Biochemist: The surface our binder covers is a helical stretch rich in phenylalanine and methionine, with neighbouring loops and a bit of strand. It belongs to a bacterial protein of the polyketide cyclase / dehydrase and lipid transport family.

The target sequence: MSIQFEVERTAKVNQQDAYHALLDIDHAENWMQGLVKMQRLDEGPMKVGSEWHETRKMYGAKATEHFEVIQLDEPNKIVLRCDGTKGTTGKGEYIYTCIIAPGDDTTQTKISLHGEINKLTGFTKFFGKMMAGTFKKACAKDLDKLIDYLEK

The starting minibinder, 94 residues long: SEEEEDQEMDDDFMRAVDASSTPTLIRDIKAFARGIEEFAKLIEARERGEYVKLEKEYNLITPYNLKSLYRMKRLARIVLALLLERYRERKLRS

In silico complex, binder last:
Amino acid sequence: MSIQFEVERTAKVNQQDAYHALLDIDHAENWMQGLVKMQRLDEGPMKVGSEWHETRKMYGAKATEHFEVIQLDEPNKIVLRCDGTKGTTGKGEYIYTCIIAPGDDTTQTKISLHGEINKLTGFTKFFGKMMAGTFKKACAKDLDKLIDYLEK
Amino acid sequence: SEEEEDQEMDDDFMRAVDASSTPTLIRDIKAFARGIEEFAKLIEARERGEYVKLEKEYNLITPYNLKSLYRMKRLARIVLALLLERYRERKLRS
């Protein structure tokens, strides 16, 4: 049984700009809260199989997580995989699916983020359900900041 | 409704526990007991504004504020008590 959450927002930007901003990890400090470091592990344009380490600070503690692009459907869809065993979390598989769709108005874009947390057992599965609420709130805050960044 | 949500999560988790082997139950008992120690370490450090290193498997608890950590520690103690009750029941049946 997987743990899931979803966040959705509408932004006054075109799809292509939203799509590229989500993949522009070099400028992620402009909207990702608590970001300490982004370290790309491969070279060239962002593509399926691209990987990076993402370090954030919360409550005085640093956490570094490993991300991989597992699907791109420009400009509509980005799917990322975070392997918790390769990072500070130590467990779990986190699948983030971002759907970027036109809004009702051609000047607007609907950004939907779906998170799925897999491969948790025992203690970590029990508290992973509480983590989903915290991750949802953190993702919502990042998304709000991304929209603010894009609409300037 | 938050209490109903928490109770529902406990019920689902405990159904999985009841379907699990006794070695798995023992592993979960040990994990929750250690988790309570890790919560206490983190809470104490946070109250003093200090860093603390947790066992890697428990790092998932670090991005929570003090209020949440106290609540989570209380929940962990409740779950541990339920797991121990299940273990005693299994021993009486065997």
């Amino acid at each position: 049984m997987s743990i899931q959450f979803e966040v959705e927002r509408t932004a006054k930007v075109n799809q292509q700009d939203a799509y590229h901003a989500l993949l522009d990890i070099d400028h992620a400090e402009n909207w990702m809260q608590g970001l300490v470091k982004m370290q790309r592990l491969d070279e060239g344009p962002m593509k399926v199989g691209s990987e990076w380490h993402e370090t954030r600070k919360m409550y005085g503690a640093k956490a570094t997580e490993h991300f991989e692009v597992i699907q791109l459907d420009e400009p509509n869809k980005i799917v990322l995989r975070c392997d918790g065993t390769k990072g500070t979390t130590g467990k779990g598989e986190y699948i983030y699916t971002c759907i970027i769709a036109p809004g009702d108005d051609t000047t607007q874009t609907k950004i939907s983020l779906h998170g799925e947390i897999n491969k948790l057992t025992g203690f970590t599965k029990f508290f992973g359900k509480m983590m989903a609420g915290t991750f949802k709130k953190a993702c919502a805050k990042d998304l709000d900041k991304l929209i603010d960044y894009l609409e300037k | 409704s938050e209490e109903e949500e928490d109770q529902e999560m406990d019920d689902d988790f405990m159904r999985a526990v009841d379907a699990s082997s006794t070695p798995t139950l023992i592993r979960d008992i040990k994990a929750f007991a250690r988790g309570i120690e890790e919560f206490a370490k983190l809470i104490e450090a946070r109250e003093r504004g200090e860093y603390v290193k947790l066992e890697k498997e428990y790092n998932l608890i670090t991005p929570y504020n003090l209020k949440s950590l106290y609540r989570m520690k209380r929940l962990a103690r409740i779950v541990l008590a339920l797991l121990l009750e299940r273990y005693r029941e299994r021993k009486l049946r065997s």

Structural biologist: Every structure and binding effect we discuss is computed, not measured. Each step is compared with the parent, meaning the best design so far.

Biochemist: Binder A76, in helix 4, rests against target F127. What is your best estimate: does A76L strengthen, weaken or preserve binding?

Structural biologist: Weakens it greatly, by this estimate. No reliable bound arrangement emerges. Leucine may need more room than alanine's place beside that ring allows.

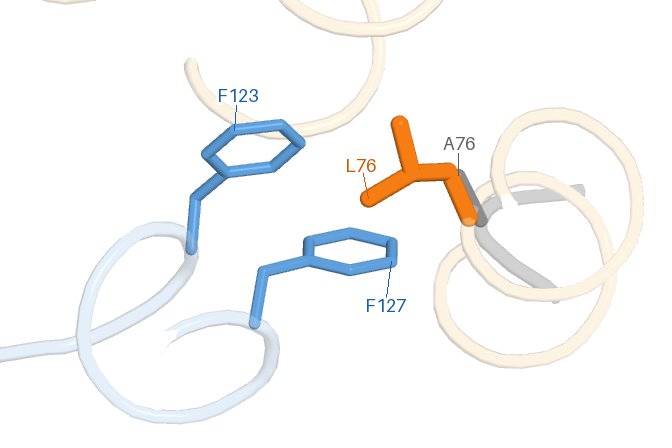
A76L laid onto the parent's pose, with the old side chain gray, the new one orange, and target F123 and F127 blue. Each close-up shows one of several predicted models, with close polar atoms joined by dashes; the text follows the consensus of the predictions, so the two can differ.

Biochemist: Binder F39 in helix 2 touches target F123 and F127, and V79 in helix 4 touches target F126. The binder's loop residue Y64 meets target M131 and T134, hydrogen-bonding to the former's backbone. Does F39Y+Y64W+V79M help or hurt?

Structural biologist: Hurts, by prediction, and the binder cannot be placed with confidence. All three side chains grow, so crowding is plausible, but none can be singled out.

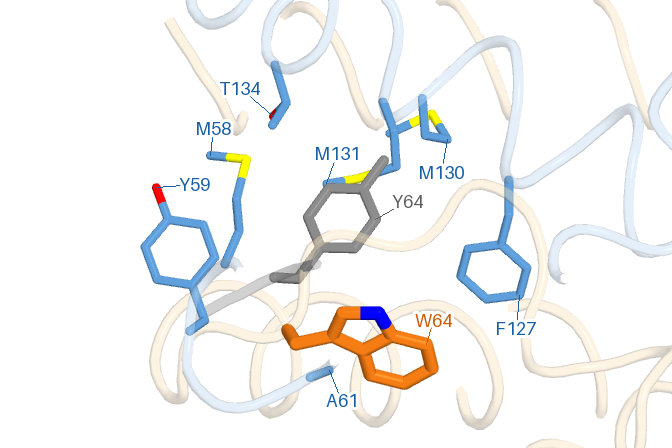
Y64W beside target Y59, M130, M131 and T134.

Biochemist: K56, in a binder loop, lies against target G90. Is K56T predicted to improve on the parent?

Structural biologist: No, roughly equal, so the parent stays. Threonine only grazes target T88, T89 and G90, and some contacts elsewhere disappear, including binder Y64's hydrogen bond to the target M131 backbone. The lysine's contact seems dispensable.

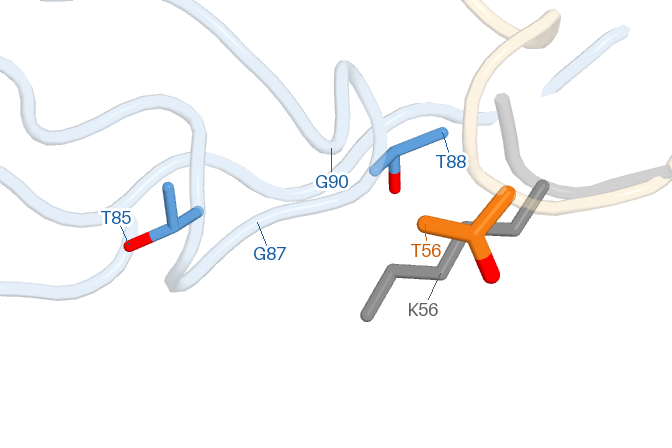
K56T near target T85, T88 and G90.

Biochemist: Binder F32, in helix 2, sits against target F123 and F126. Does F32W make the binder stickier?

Structural biologist: No, it is predicted to be far less sticky, with no dependable pose. The larger indole probably fits poorly against those two rings.

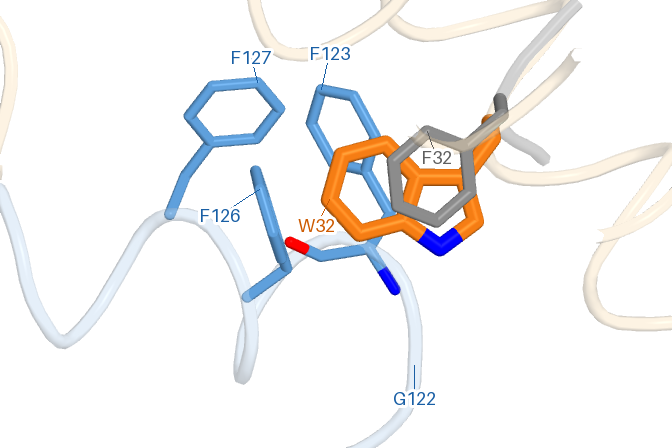
F32W laid onto the parent's pose, with target F123, F126 and F127.

Biochemist: Binder L60, in helix 3, contacts target T124 and M131. Would L60F make the binder better?

Structural biologist: Probably, yes, and this variant becomes the parent. Phenylalanine keeps both contacts and also reaches target F123 and F127. The ring appears to fill this hydrophobic patch more fully, outweighing the contacts lost by binder M9 and A76.

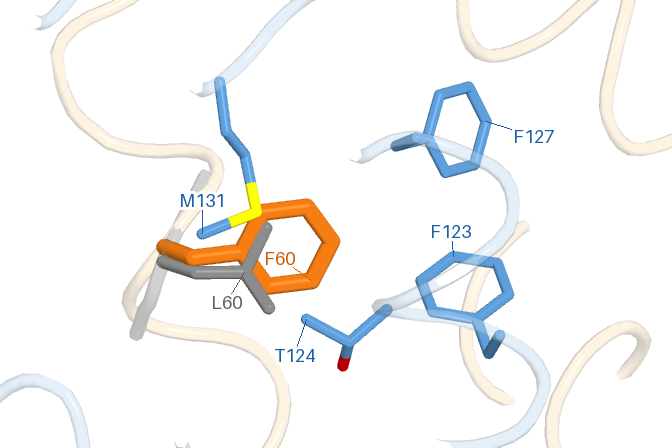
L60F among target F123, T124, F127 and M131.

Biochemist: Binder P63, also in helix 3, touches target M58, Y59 and T134. How does the P63M substitution alter the interaction?

Structural biologist: The predicted interaction is enhanced, and P63M is carried forward. Methionine lies against target T134 and F135, while binder K56 gains a hydrogen bond to the target T85 backbone. A long, flexible side chain likely reaches nonpolar surface that proline cannot.

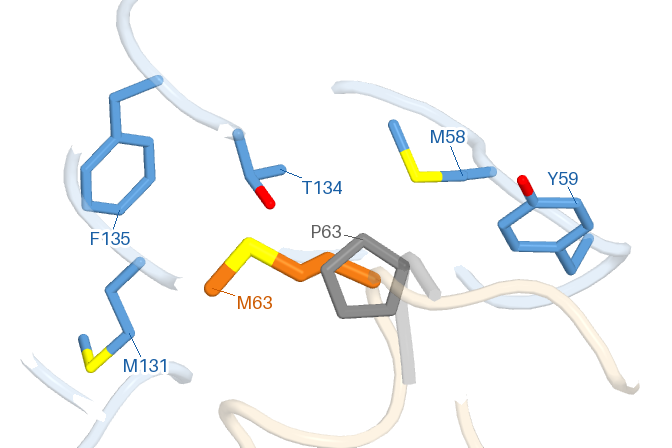
P63M with target M58, Y59, T134 and F135.

Biochemist: Binder R46, in helix 2, leans on target Y59. Do you estimate that R46I strengthens, weakens or preserves binding?

Structural biologist: Weakens, by this estimate. Isoleucine hardly reaches target Y59 and G60, and binder Y64 loses its hydrogen bond to target T134. New backbone hydrogen bonds from binder V52 and T62 do not compensate. Arginine's long, flat-ended side chain may suit the tyrosine ring better.

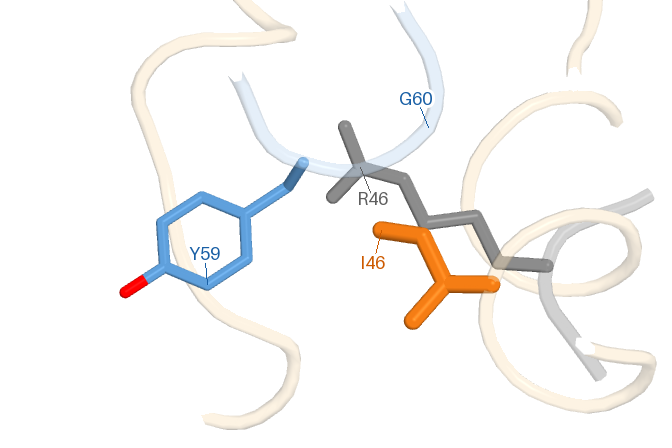
R46I beside target Y59 and G60.

Biochemist: Back to binder F39, against target F123 and F127. Does F39Q help or hurt?

Structural biologist: Hurts badly, according to the prediction, which yields no trustworthy complex. A polar amide is presumably a poor replacement for a ring buried against two phenylalanines.

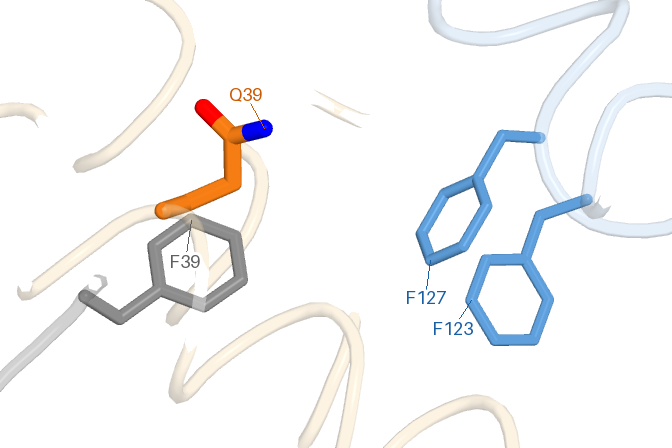
F39Q facing target F123 and F127.

Biochemist: Binder F32 touches target F123 and F126; binder Y64 contacts target M130 and hydrogen-bonds to target T134 and the M131 backbone; binder R71, in helix 4, just brushes target M130. Is F32L+Y64M+R71V a predicted improvement?

Structural biologist: No, a large step backward. The binder's placement becomes uncertain. Removing two aromatic rings could explain that, though the three effects cannot be separated.

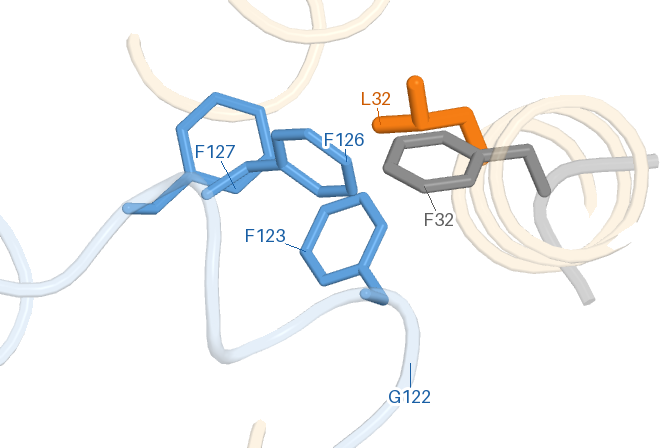
F32L near target F123, F126 and F127.

Biochemist: Take binder F32 again, with loop residue E57, which touches target K91, and binder F60, which spans target F123, T124, F127 and M131. Does F32Y+E57H+F60V make the binder stickier?

Structural biologist: No, much less sticky, as modelled. Binder Y32 retains only target F123, the histidine scarcely meets target K91, and the valine contacts target T89 instead of the helix. Lost hydrophobic packing is a likely cause, but the blame may be shared.

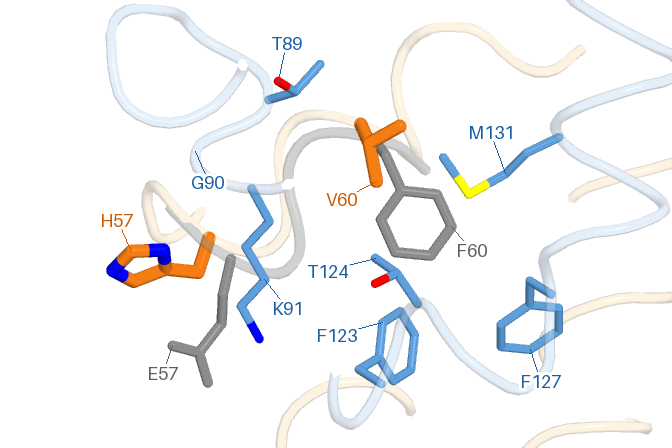
E57H+F60V with target T89, K91, F123, F127 and M131.

Biochemist: Binder D10, in helix 1, has no stable target contact. Binder N59, in helix 3, touches target T88 and hydrogen-bonds to its backbone, next to binder F60 on its hydrophobic patch. Would D10R+N59L+F60Y make the binder better?

Structural biologist: Probably not; it looks worse. Arginine reaches target F126, but leucine meets target T88 without the hydrogen bond. Tyrosine hydrogen-bonds to target T124 and keeps M131 while giving up F123 and F127. Either loss could outweigh the gains.

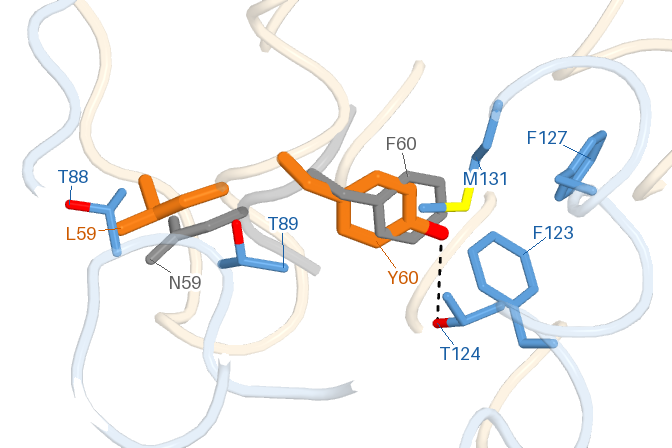
N59L+F60Y with target T88, F123, T124, F127 and M131.

Biochemist: Binder Y64 still lies against target M130 and T134, with hydrogen bonds to T134 and the M131 backbone. State how Y64I alone alters the interaction.

Structural biologist: The computed interaction is sharply diminished, and no convincing pose remains. A short, branched side chain probably cannot cover the surface that the flat ring does, so hydrophobicity alone seems insufficient here.

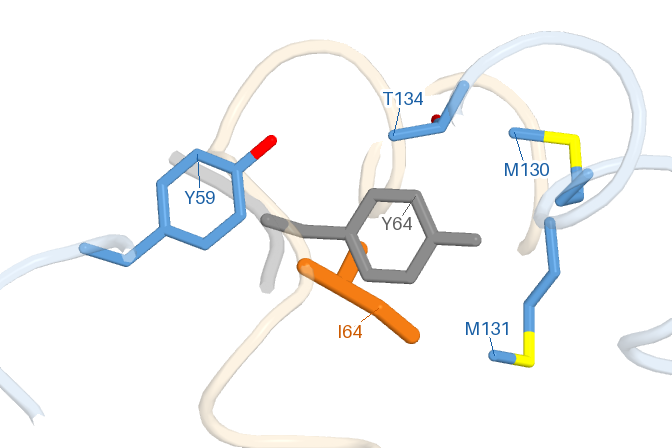
Y64I beside target M130, M131 and T134.

Biochemist: Binder A31, in helix 2, only skims target F123. By your estimate, does A31Q strengthen, weaken or preserve binding?

Structural biologist: Preserves it, by this estimate, and the parent is unchanged. Glutamine hydrogen-bonds to the target F123 backbone, and binder F32 and A76 pick up contacts. The new bond may merely repay the cost of taking the amide out of water.

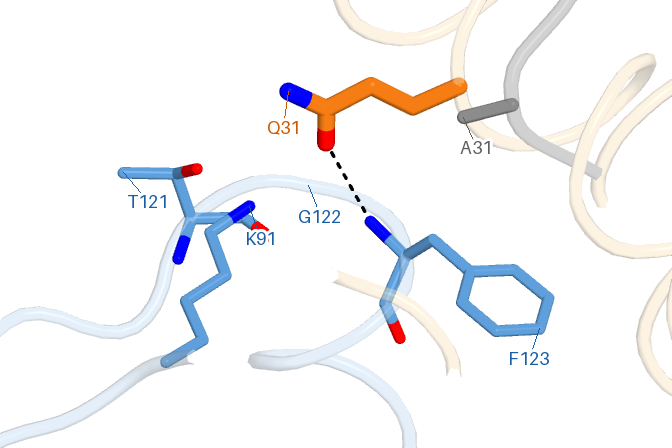
A31Q near target T121, G122 and F123.

Biochemist: Binder F13, in helix 1, rests on target F126. In helix 4, binder R71 and L75 make only glancing contact with target M130 and F126, respectively. Does F13N+R71Y+L75F help or hurt?

Structural biologist: It is predicted to hurt severely. There is no reliable complex to read contacts from. Losing the helix 1 ring or crowding helix 4 could each be responsible.

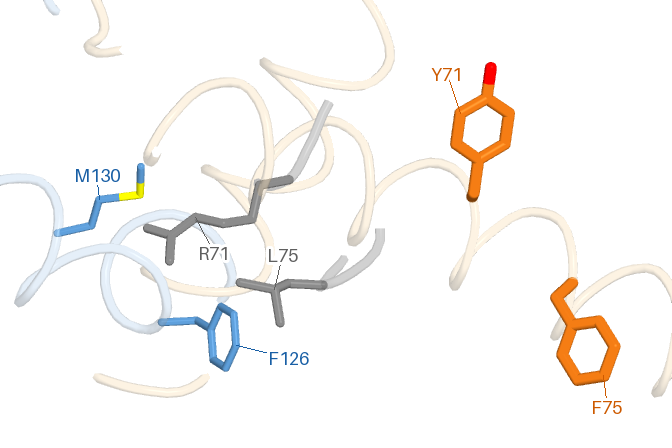
R71Y+L75F laid onto the parent's pose, with target F126 and M130.

Biochemist: Binder F32 meets target F123 and F126, binder R46 meets target Y59, and binder M63 meets target T134 and F135. Is F32L+R46K+M63I expected to improve on the parent?

Structural biologist: No, a step backward. Leucine keeps both phenylalanine partners, and lysine hydrogen-bonds to the target Y59 backbone. Isoleucine, however, leaves target T134 and F135 and makes only marginal contacts. That fits a need for reach at binder position 63, without isolating it as the cause.

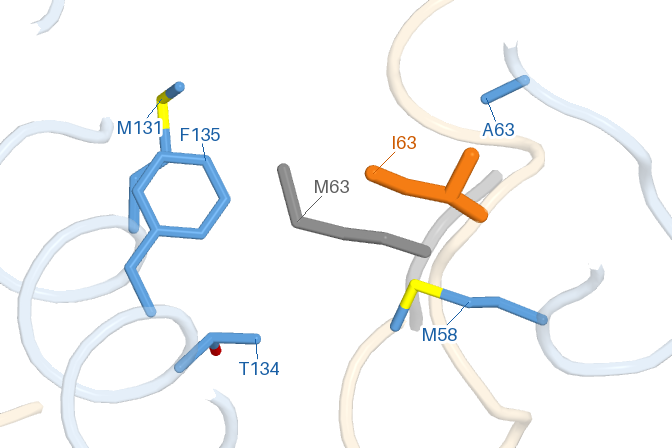
M63I with target M58, M131, T134 and F135.

Biochemist: Binder D10 still lacks a steady partner, binder E57 touches target K91, and binder Y64 has its packing and hydrogen bonds around target M130, M131 and T134. Does D10I+E57D+Y64F make the binder stickier?

Structural biologist: Yes, far stickier in the prediction, and all three substitutions enter the parent. Isoleucine reaches target F126, aspartate stays against target K91, and phenylalanine covers target M130, M131 and T134. Binder M9 and R71 also settle against target M130. Broader nonpolar contact plausibly outweighs the lost hydrogen bonds, but no single substitution can take the credit.

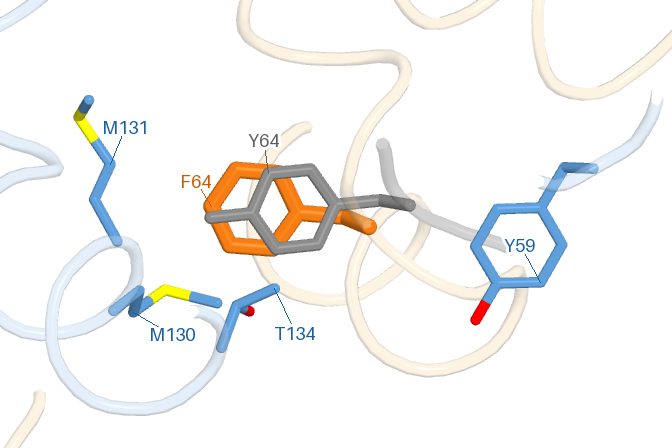
Y64F beside target M130, M131 and T134.

Biochemist: Binder I10 now touches target F126, binder F13 touches target G122 and F126, and binder F60 still spans target F123, T124, F127 and M131. Would I10W+F13W+F60S make the binder better?

Structural biologist: Probably not; it looks worse. Binder W10 finds no lasting contact, although W13 stays on target F126 and hydrogen-bonds to its backbone. Serine hardly reaches the patch that phenylalanine filled. Reduced packing at binder positions 10 and 60 is a reasonable explanation.

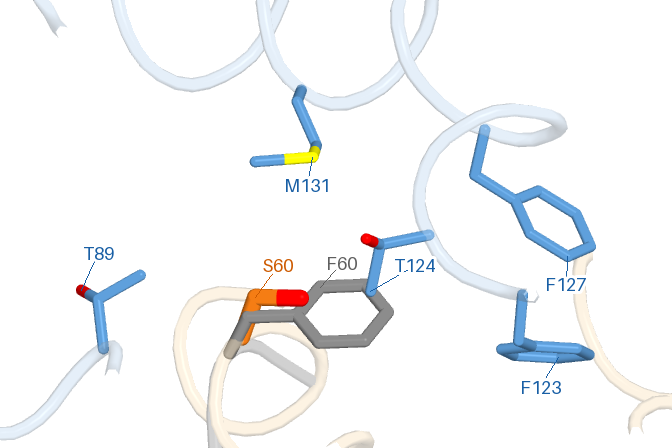
F60S with target F123, T124, F127 and M131.

Biochemist: Which design ranks highest overall?

Structural biologist: The one carrying D10I+E57D+L60F+P63M+Y64F. It is predicted to bind far better than the start, and its interface is modelled with confidence.

Its sequence: SEEEEDQEMIDDFMRAVDASSTPTLIRDIKAFARGIEEFAKLIEARERGEYVKLEKDYNFITMFNLKSLYRMKRLARIVLALLLERYRERKLRS

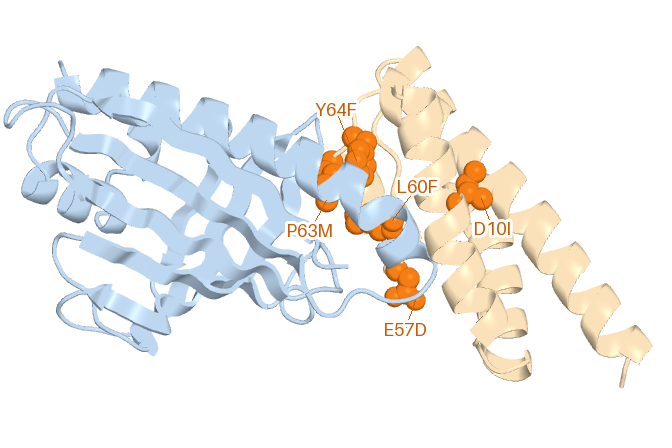
The whole final complex, with the target pale blue, the binder pale orange, and side chains that differ from the start as orange spheres.

Biochemist: What does this target want from a binder?

Structural biologist: The predictions favor closely fitted nonpolar side chains over target F123, F126, F127, M130, M131 and F135. On the binder, single substitutions support phenylalanine at 32, 39 and 60, methionine at 63, and a ring at 64. Phenylalanine at 64 and isoleucine at 10 are favored as part of a combination with aspartate at 57. Binder F13, M72, L75 and V79 complete the hydrophobic face, though none is varied alone.

At the edge, the predictions favor keeping binder R46 against target Y59. The best design also retains binder N59's hydrogen bond to the target T88 backbone, and shows salt bridges from binder E5 and E8 to target K129.

They disfavor extra bulk at binder positions 32 and 76, a polar amide at 39, and isoleucine at 46 or 64. Small side chains at 60 also look unfavorable, although they appear only in combinations. An added hydrogen bond does not reliably improve predicted binding; on this surface, the shape and reach of hydrophobic side chains seem to count for more.